Biochemist: The target is archaeal RNase P component 2, with this sequence: MGVKEFRHRYIVFEIDAPRAIERWELIKEFQRRASQMGLDQSDEIRPWLTAFQTNRGILRCSHCDKDKAIELLTSISEVGDDRVKISISTITTSGTIRKAKESL

The starting design is a 73-residue minibinder: MSRLSRREIIRRFESAIEYVRRNLPNFDSKEREFYEKMYRRLVNSGDDSPRDLRRMRNYAQSFLDVIEEYLQQ

The predicted pose of the binder on its target:
Amino acid sequence: MGVKEFRHRYIVFEIDAPRAIERWELIKEFQRRASQMGLDQSDEIRPWLTAFQTNRGILRCSHCDKDKAIELLTSISEVGDDRVKISISTITTSGTIRKAKESL
Amino acid sequence: MSRLSRREIIRRFESAIEYVRRNLPNFDSKEREFYEKMYRRLVNSGDDSPRDLRRMRNYAQSFLDVIEEYLQQ
Repeated sequence: MGVKEFRHRYIVFEIDAPRAIERWELIKEFQRRASQMGLDQSDEIRPWLTAFQTNRGILRCSHCDKDKAIELLTSISEVGDDRVKISISTITTSGTIRKAKESL
Repeated sequence: MSRLSRREIIRRFESAIEYVRRNLPNFDSKEREFYEKMYRRLVNSGDDSPRDLRRMRNYAQSFLDVIEEYLQQ
């Protein structure tokens, strides 16, 4: 029997927005979009958000779900009660949180 | 894998809210208010559809994730 490890991907993303975006605003929209896409069944696609001092964050997912996680992130175009228009793009992906944090 | 009942999701929210109150006085007040609002919606909604219960479970889990991030600071 071989060693079994979960393989994670850490997607570093950036938000282009006319104002600072709060973490809960993004989480709310992320959950709404995940539900719309039928992707809310798995705990593996959950945001791991750092502080949004610079409108950047890190999303952890399983390596198998990287493309779906990117699709989910980039599909978000509005957040907040004021429905501010945003654009999310990925900067890089890595297999470790340490490497991902270097890109914040 | 088990389905979470409305009662179980409520219990998770209540535990997280109490933990923050007791242990994280520096938790951001607007962020706390957001999660408390989600909790109140869950408690007040009556019987929820499976879709709504999944959403509320995911909010409860994100609350726990945020708490864990505070603990790592």

Where do they meet?

Structural biologist: The binder's second and third helices lie against a target helix bearing R23, W24, K28, Q31 and S35, and reach a loop containing Q41 and R46. Binder F34 rests on target W24 and K28, and binder Y59 on target Q31. Binder E31 and E69 form salt bridges with target R23, and binder D65 with target R46. All structures and outcomes here are computed predictions, with no experimental measurements behind them.

Biochemist: What comes of changing the binder's R to E at position 41, R to L at position 55 and Q to R at position 61?

Structural biologist: That mutant is superior by the score and becomes the best design so far. In helix 3, L55 settles against target Q31, where arginine had no lasting contact. R61 keeps glutamine's contact with target R46, despite their like charges, and adds a salt bridge to target D43. Position 41, in helix 2, stays out of contact, and binder R51 loses its hydrogen bond to target S35. The new packing and charge pair may help, but no mutation is isolated.

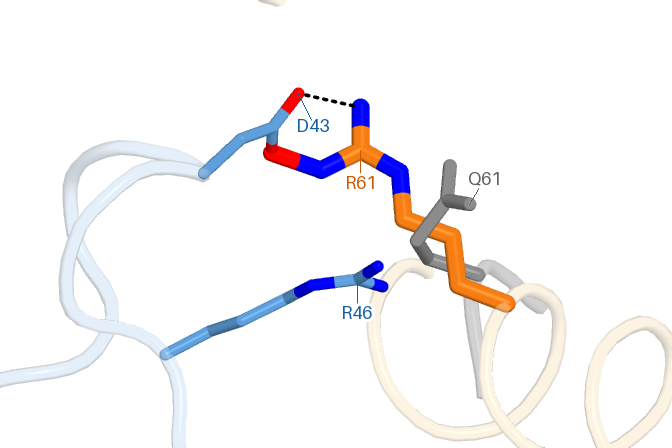
Q to R at position 61, with the old side chain gray, the new one orange, and target D43 and R46 blue. The close-ups each come from a single predicted structure, whose polar contacts are dashed; only those that persist from model to model count as bonds in the text.

Biochemist: Building on that, what about E to M at position 31 and Y to M at position 59?

Structural biologist: By the score, it is far inferior. Binder E31, in helix 2, paired with target R23 and touched W24, while binder Y59 covered target I27, K28 and Q31. Methionine supplies neither charge nor ring, which may be why the mutant cannot be placed reliably.

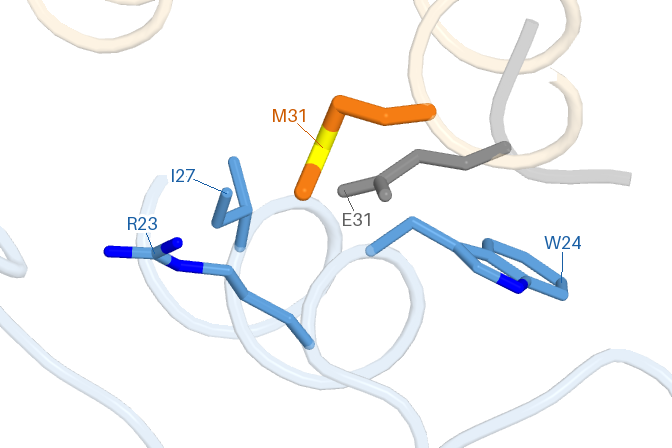
E to M at position 31, beside target R23, W24 and I27.

Biochemist: And R to Y at position 51, L to H at position 55 and R to Y at position 61, all in helix 3?

Structural biologist: This combination is far inferior, and its placement is uncertain. Binder R51 only grazed target S35, so losing the leucine on target Q31 or the charge facing target D43 seems a likelier cause.

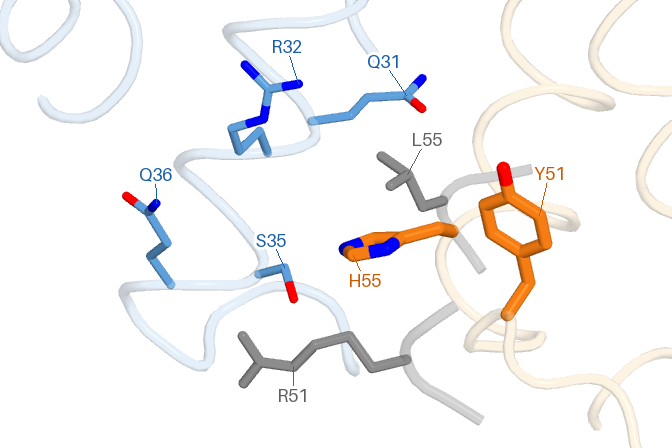
L to H at position 55 and R to Y at position 51, with target Q31, R32, S35 and Q36.

Biochemist: How about F to W at position 34, Y to L at position 59 and R to P at position 61?

Structural biologist: Inferior by a wide margin, with no dependable binding geometry. Both binder rings lying against the target helix change, and the salt bridge to target D43 becomes impossible. Proline could also distort helix 3, since it lacks a backbone amide hydrogen.

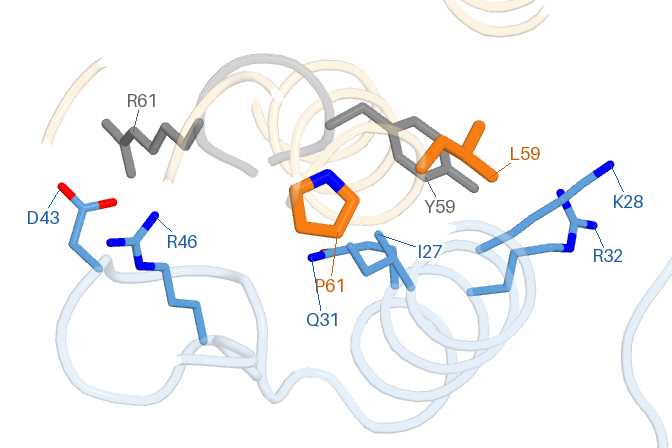
Y to L at position 59 and R to P at position 61, overlaid on the earlier pose near target I27, K28, Q31, D43 and R46.

Biochemist: What does K to R at position 30, in helix 2, do alone?

Structural biologist: The score is essentially unchanged, so the mutation is not kept. Lysine skimmed target W24, whereas arginine lies against it and pairs with target E22. Binder N58 also switches its hydrogen bond from target Q31 to D40. Extra contacts need not improve a design.

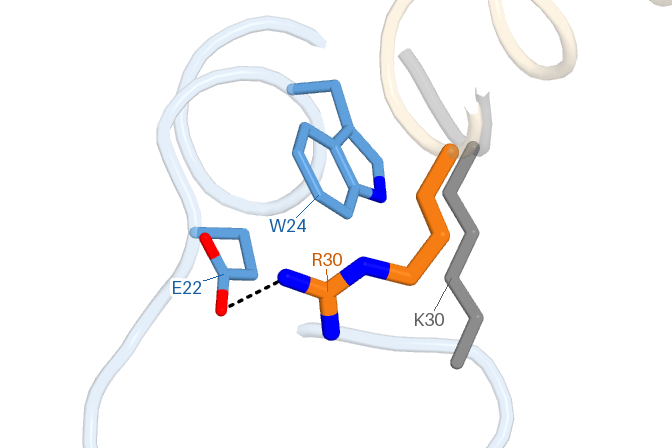
K to R at position 30, with target E22 and W24.

Biochemist: What about S to A at position 2 with Y to F at position 70?

Structural biologist: The pair is far inferior by the score and has no trustworthy placement. Binder S2, in the opening loop, had no stable contact, and Y70, in helix 3, only brushed target R23. Each loses a hydroxyl, but the contacts do not explain the drop.

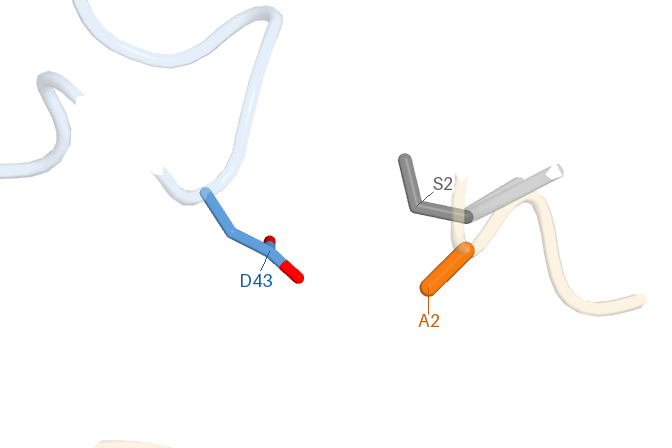
S to A at position 2, overlaid on the earlier pose near target D43.

Biochemist: And L to M at position 55 with V to F at position 66?

Structural biologist: That mutant is greatly inferior. These helix 3 residues sat against target Q31 and R23, respectively. Flexible methionine or bulky phenylalanine might fit poorly, but the predicted complex is too uncertain to say.

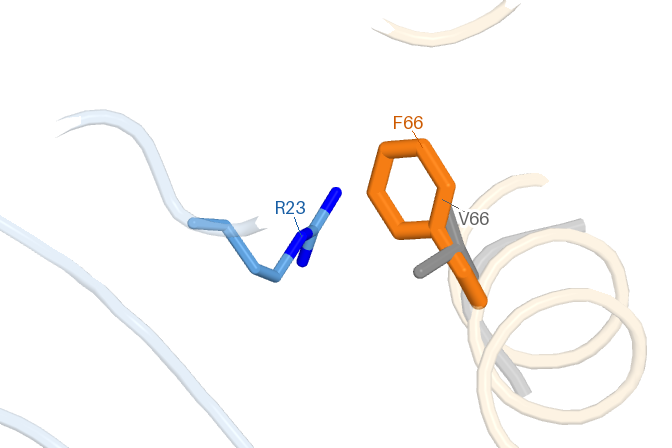
V to F at position 66, overlaid on the earlier pose beside target R23.

Biochemist: How do K to L at position 30 and F to Y at position 34 fare?

Structural biologist: The score marks them as far inferior, and no clear arrangement emerges. Binder K30 hardly reached target W24, while F34 lay against target W24 and K28. A hydroxyl may be hard to accommodate there, though losing the lysine could also matter.

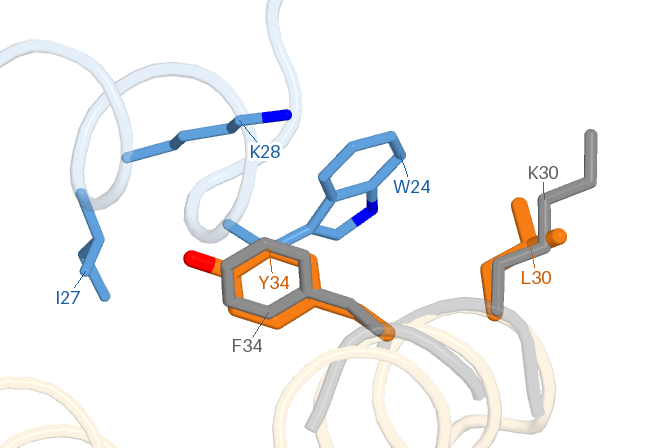
F to Y at position 34 and K to L at position 30, overlaid on the earlier pose with target W24, I27 and K28.

Biochemist: What happens with E to R at position 14 and D to S at position 28?

Structural biologist: The result is superior by the score, and both mutations carry forward. Neither position, in helix 1 and a loop respectively, holds a target contact before or after, and binder N58 loses its hydrogen bond to target Q31. The binder becomes more positive, but direct contacts do not account for the gain.

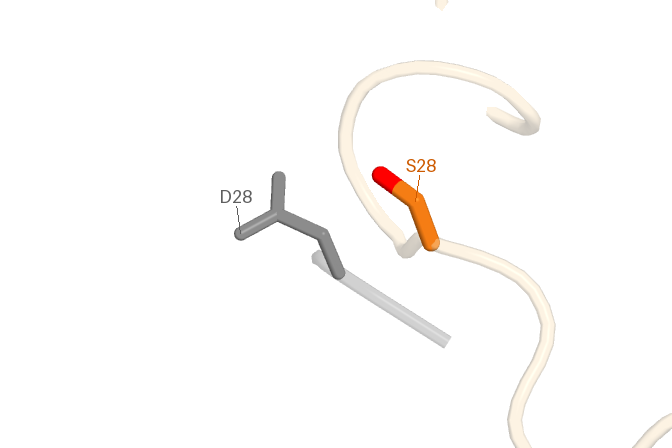
D to S at position 28, with no target residue near enough to draw.

Biochemist: From there, what about F to S at position 34 and R to K at position 61?

Structural biologist: Far inferior to the best design so far, with its position on the target unresolved. Serine cannot replace a ring spanning target W24 and K28. Binder R61 only skims target D43 and R46 in this background, and lysine keeps its charge, so I suspect the lost ring, without proof.

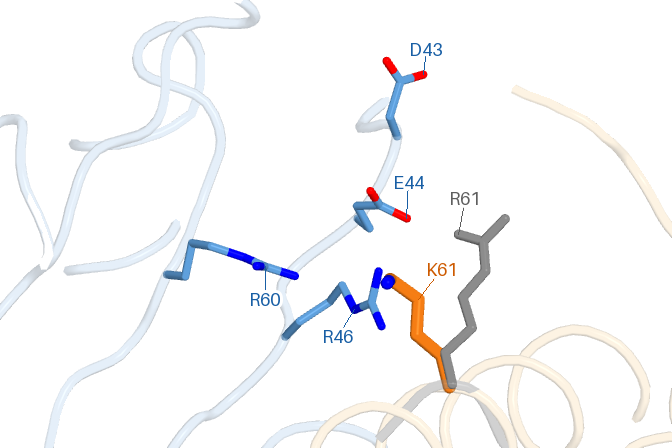
R to K at position 61, overlaid on the earlier pose near target D43, E44, R46 and R60.

Biochemist: And E to Y at position 69, late in helix 3?

Structural biologist: This single mutation is far inferior by the score. Glutamate formed a salt bridge with target R23, while tyrosine merely rests against R23 and A51. Binder L55 also loses contact with target R32, and binder V66 with target R23. Packing apparently cannot substitute for the negative charge.

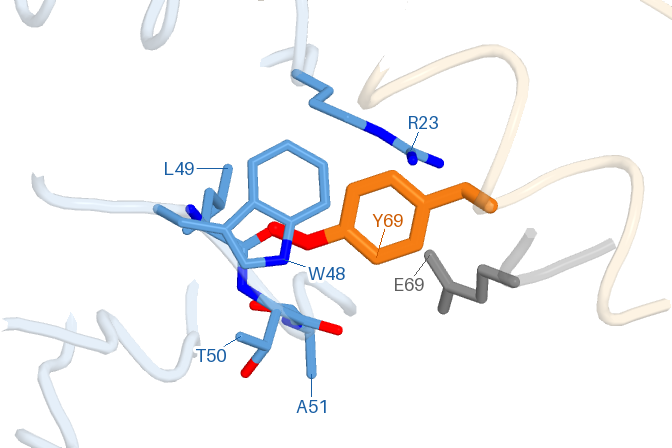
E to Y at position 69, with target R23, W48, L49, T50 and A51.

Biochemist: What about L to I at position 55?

Structural biologist: It is sharply inferior. Leucine touched target Q31 and R32, but isoleucine keeps only Q31. Binder Y59 loses both its packing against target K28 and its hydrogen bond to that backbone, although binder N58 regains a bond to target Q31. Branching nearer the backbone may disturb the neighboring tyrosine's fit.

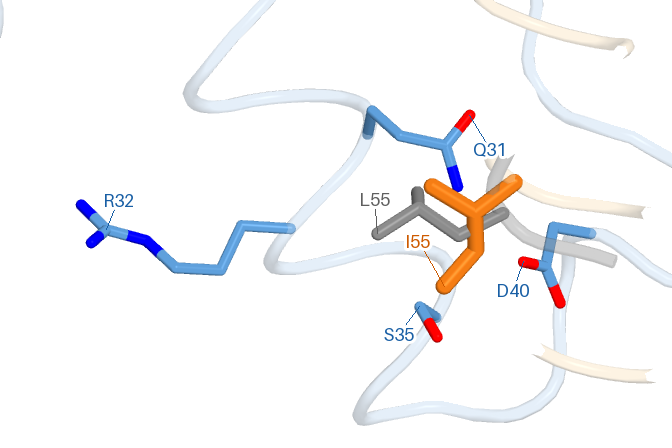
L to I at position 55, with target Q31, R32, S35 and D40.

Biochemist: How does Y to N at position 70 do?

Structural biologist: By the score it is much inferior, and the binder has no convincing placement. The tyrosine's glancing contact with target R23 does not explain that. It might support the binder's own structure, which would fit the earlier mutant containing F70 too.

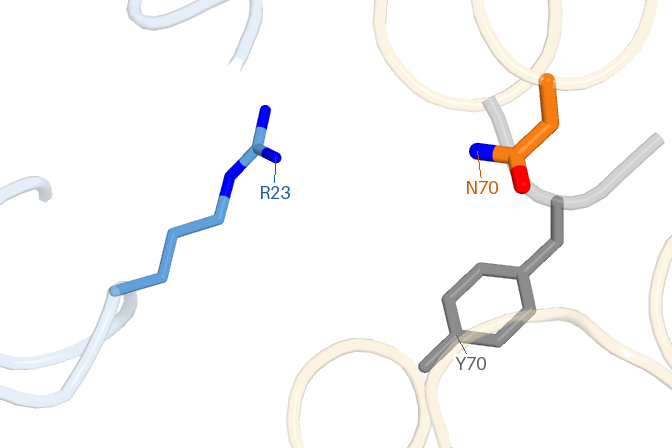
Y to N at position 70, near target R23.

Biochemist: What of K to R at position 30 together with R to L at position 32?

Structural biologist: This helix 2 pair is superior and becomes the best design so far. Binder K30 already pairs with target E22 here, and arginine keeps that bridge while adding packing. Binder position 32 has no persistent contact either way. Binder N58 gains a hydrogen bond to the backbone of target D40, and binder S62 one to target Q31, while some packing on target R32 and W48 is lost. R30 alone was neutral in an earlier background, so the gain may depend on L32 or on context.

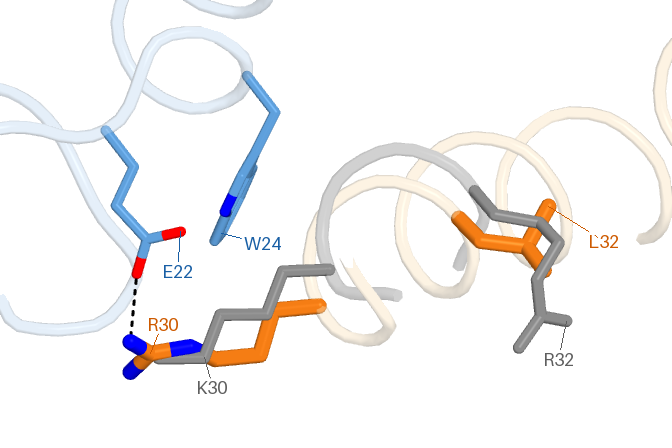
K to R at position 30 and R to L at position 32, with target E22 and W24.

Biochemist: And M to K at position 1 with Y to W at position 59?

Structural biologist: A far inferior mutant results, with no reliable docking. Binder M1, at the chain's tip, scarcely met target D43. Binder Y59 lay across target I27, K28 and Q31 and hydrogen-bonded to the K28 backbone. Tryptophan is larger and lacks the hydroxyl, so it plausibly cannot do both jobs.

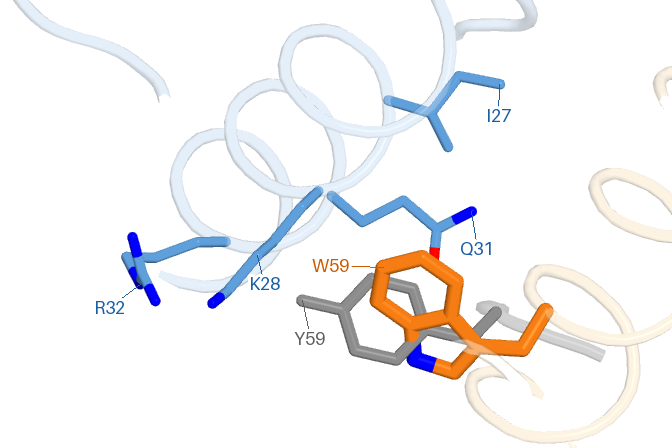
Y to W at position 59, with target I27, K28, Q31 and R32.

Biochemist: What does V to A at position 66 do?

Structural biologist: It is superior by the score and is kept. Valine pressed against target R23, which alanine hardly reaches. Binder R30 now meets target W24, binder N58 meets target W48, and binder R57 pairs with target D43. In exchange, binder E31 loses its bridge to target R23, and binder R57 and N58 release the backbone of target D40. The smaller side chain may let the helices settle differently.

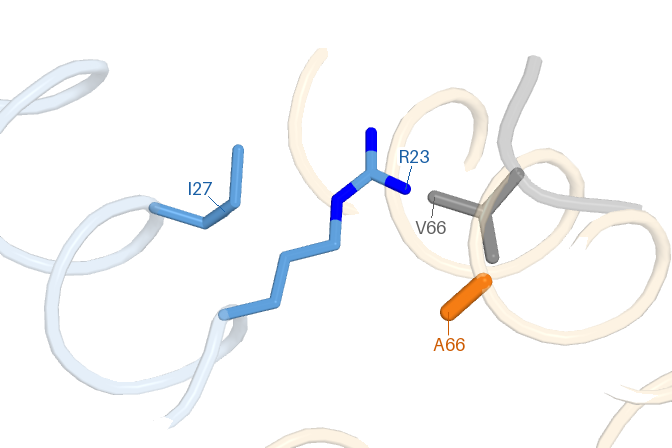
V to A at position 66, with target R23 and I27.

Biochemist: How about E to L at position 31 and R to K at position 57?

Structural biologist: The score puts that mutant far inferior, and its orientation is doubtful. Binder E31 still touched target W24, and R57, in helix 3, bridged to target D43. Leucine removes an acid near a basic patch, and lysine offers fewer hydrogen bonds than arginine. Either could contribute.

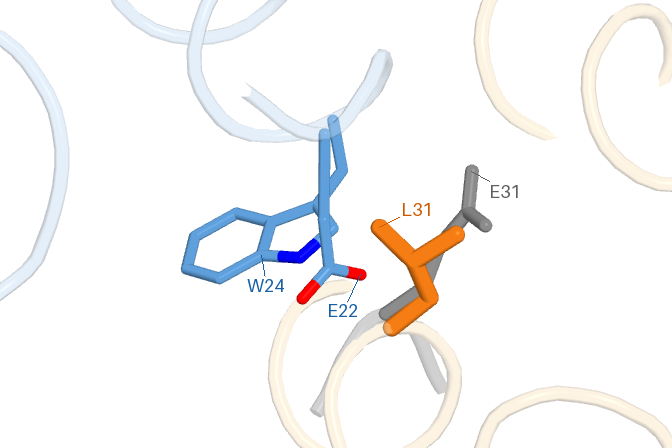
E to L at position 31, overlaid on the earlier pose with target E22 and W24.

Biochemist: And R to N at position 51 with R to V at position 57?

Structural biologist: Inferior again, and by a lot. Position 51 trades faint contacts with target S35 and Q36 for one with Q41. V57 has no lasting contact where arginine paired with target D43. Removing positive charge near this acidic loop is a plausible cause.

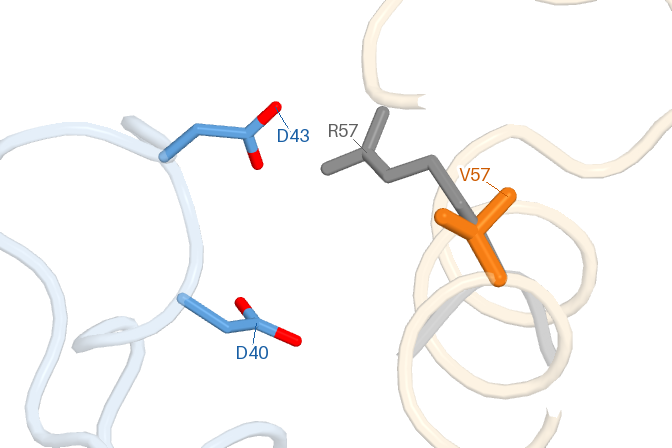
R to V at position 57, with target D40 and D43.

Biochemist: What about R to A at position 54, R to Y at position 61 and A to F at position 66?

Structural biologist: Those helix 3 mutations are far inferior by the score, leaving no well-defined complex. Binder R54 paired with target D40 and touched Q41, while binder R61 paired with target D43 and touched W48. Both charges vanish as bulk is added near target R23, so the causes cannot be separated.

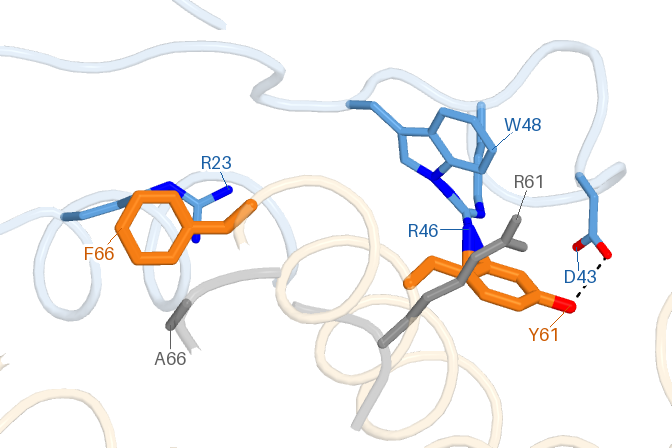
R to Y at position 61 and A to F at position 66, with target R23, D43, R46 and W48.

Biochemist: Which design is best overall?

Structural biologist: The one carrying R14, S28, R30, L32, E41, L55, R61 and A66. It is far superior to the start by the score, and its interface is predicted with confidence. Its sequence is: MSRLSRREIIRRFRSAIEYVRRNLPNFSSRELEFYEKMYRELVNSGDDSPRDLRLMRNYARSFLDAIEEYLQQ

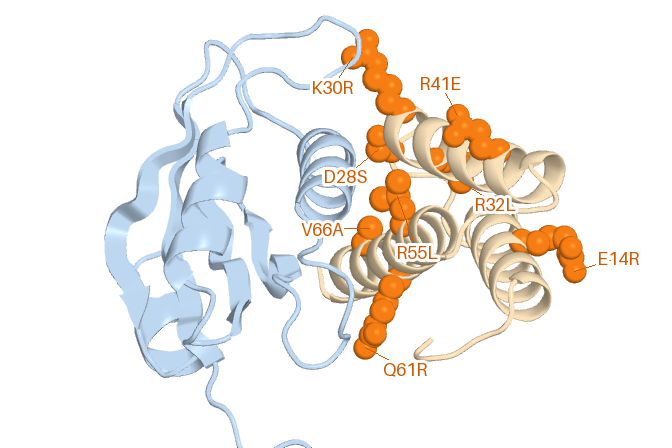
The whole final complex, with the target pale blue, the binder pale orange and side chains that differ from the start as orange spheres.

Biochemist: So what does this target want from a binder?

Structural biologist: The predictions favor closely fitted packing flanked by complementary charges. In the middle, binder F34 covers target W24 and K28, with binder R30 and E31 also against W24. Binder Y59 spans target I27, K28 and Q31 and bonds to the K28 backbone, while binder L55 and S62 meet target Q31.

On one flank, binder R54, R57 and R61 face target D40 and D43, with polar binder N58 and D65 bonding to target R46 and W48, respectively. On the other, binder E69 supplies an acid for target R23, and a small residue is favored at position 66.

Single mutations argue against isoleucine at 55, tyrosine at 69 and asparagine at 70. Combined mutations suggest, less directly, that one should avoid replacing the rings at 34 and 59, the glutamate at 31 or the arginines facing the acidic loop, and avoid a bulky ring at 66.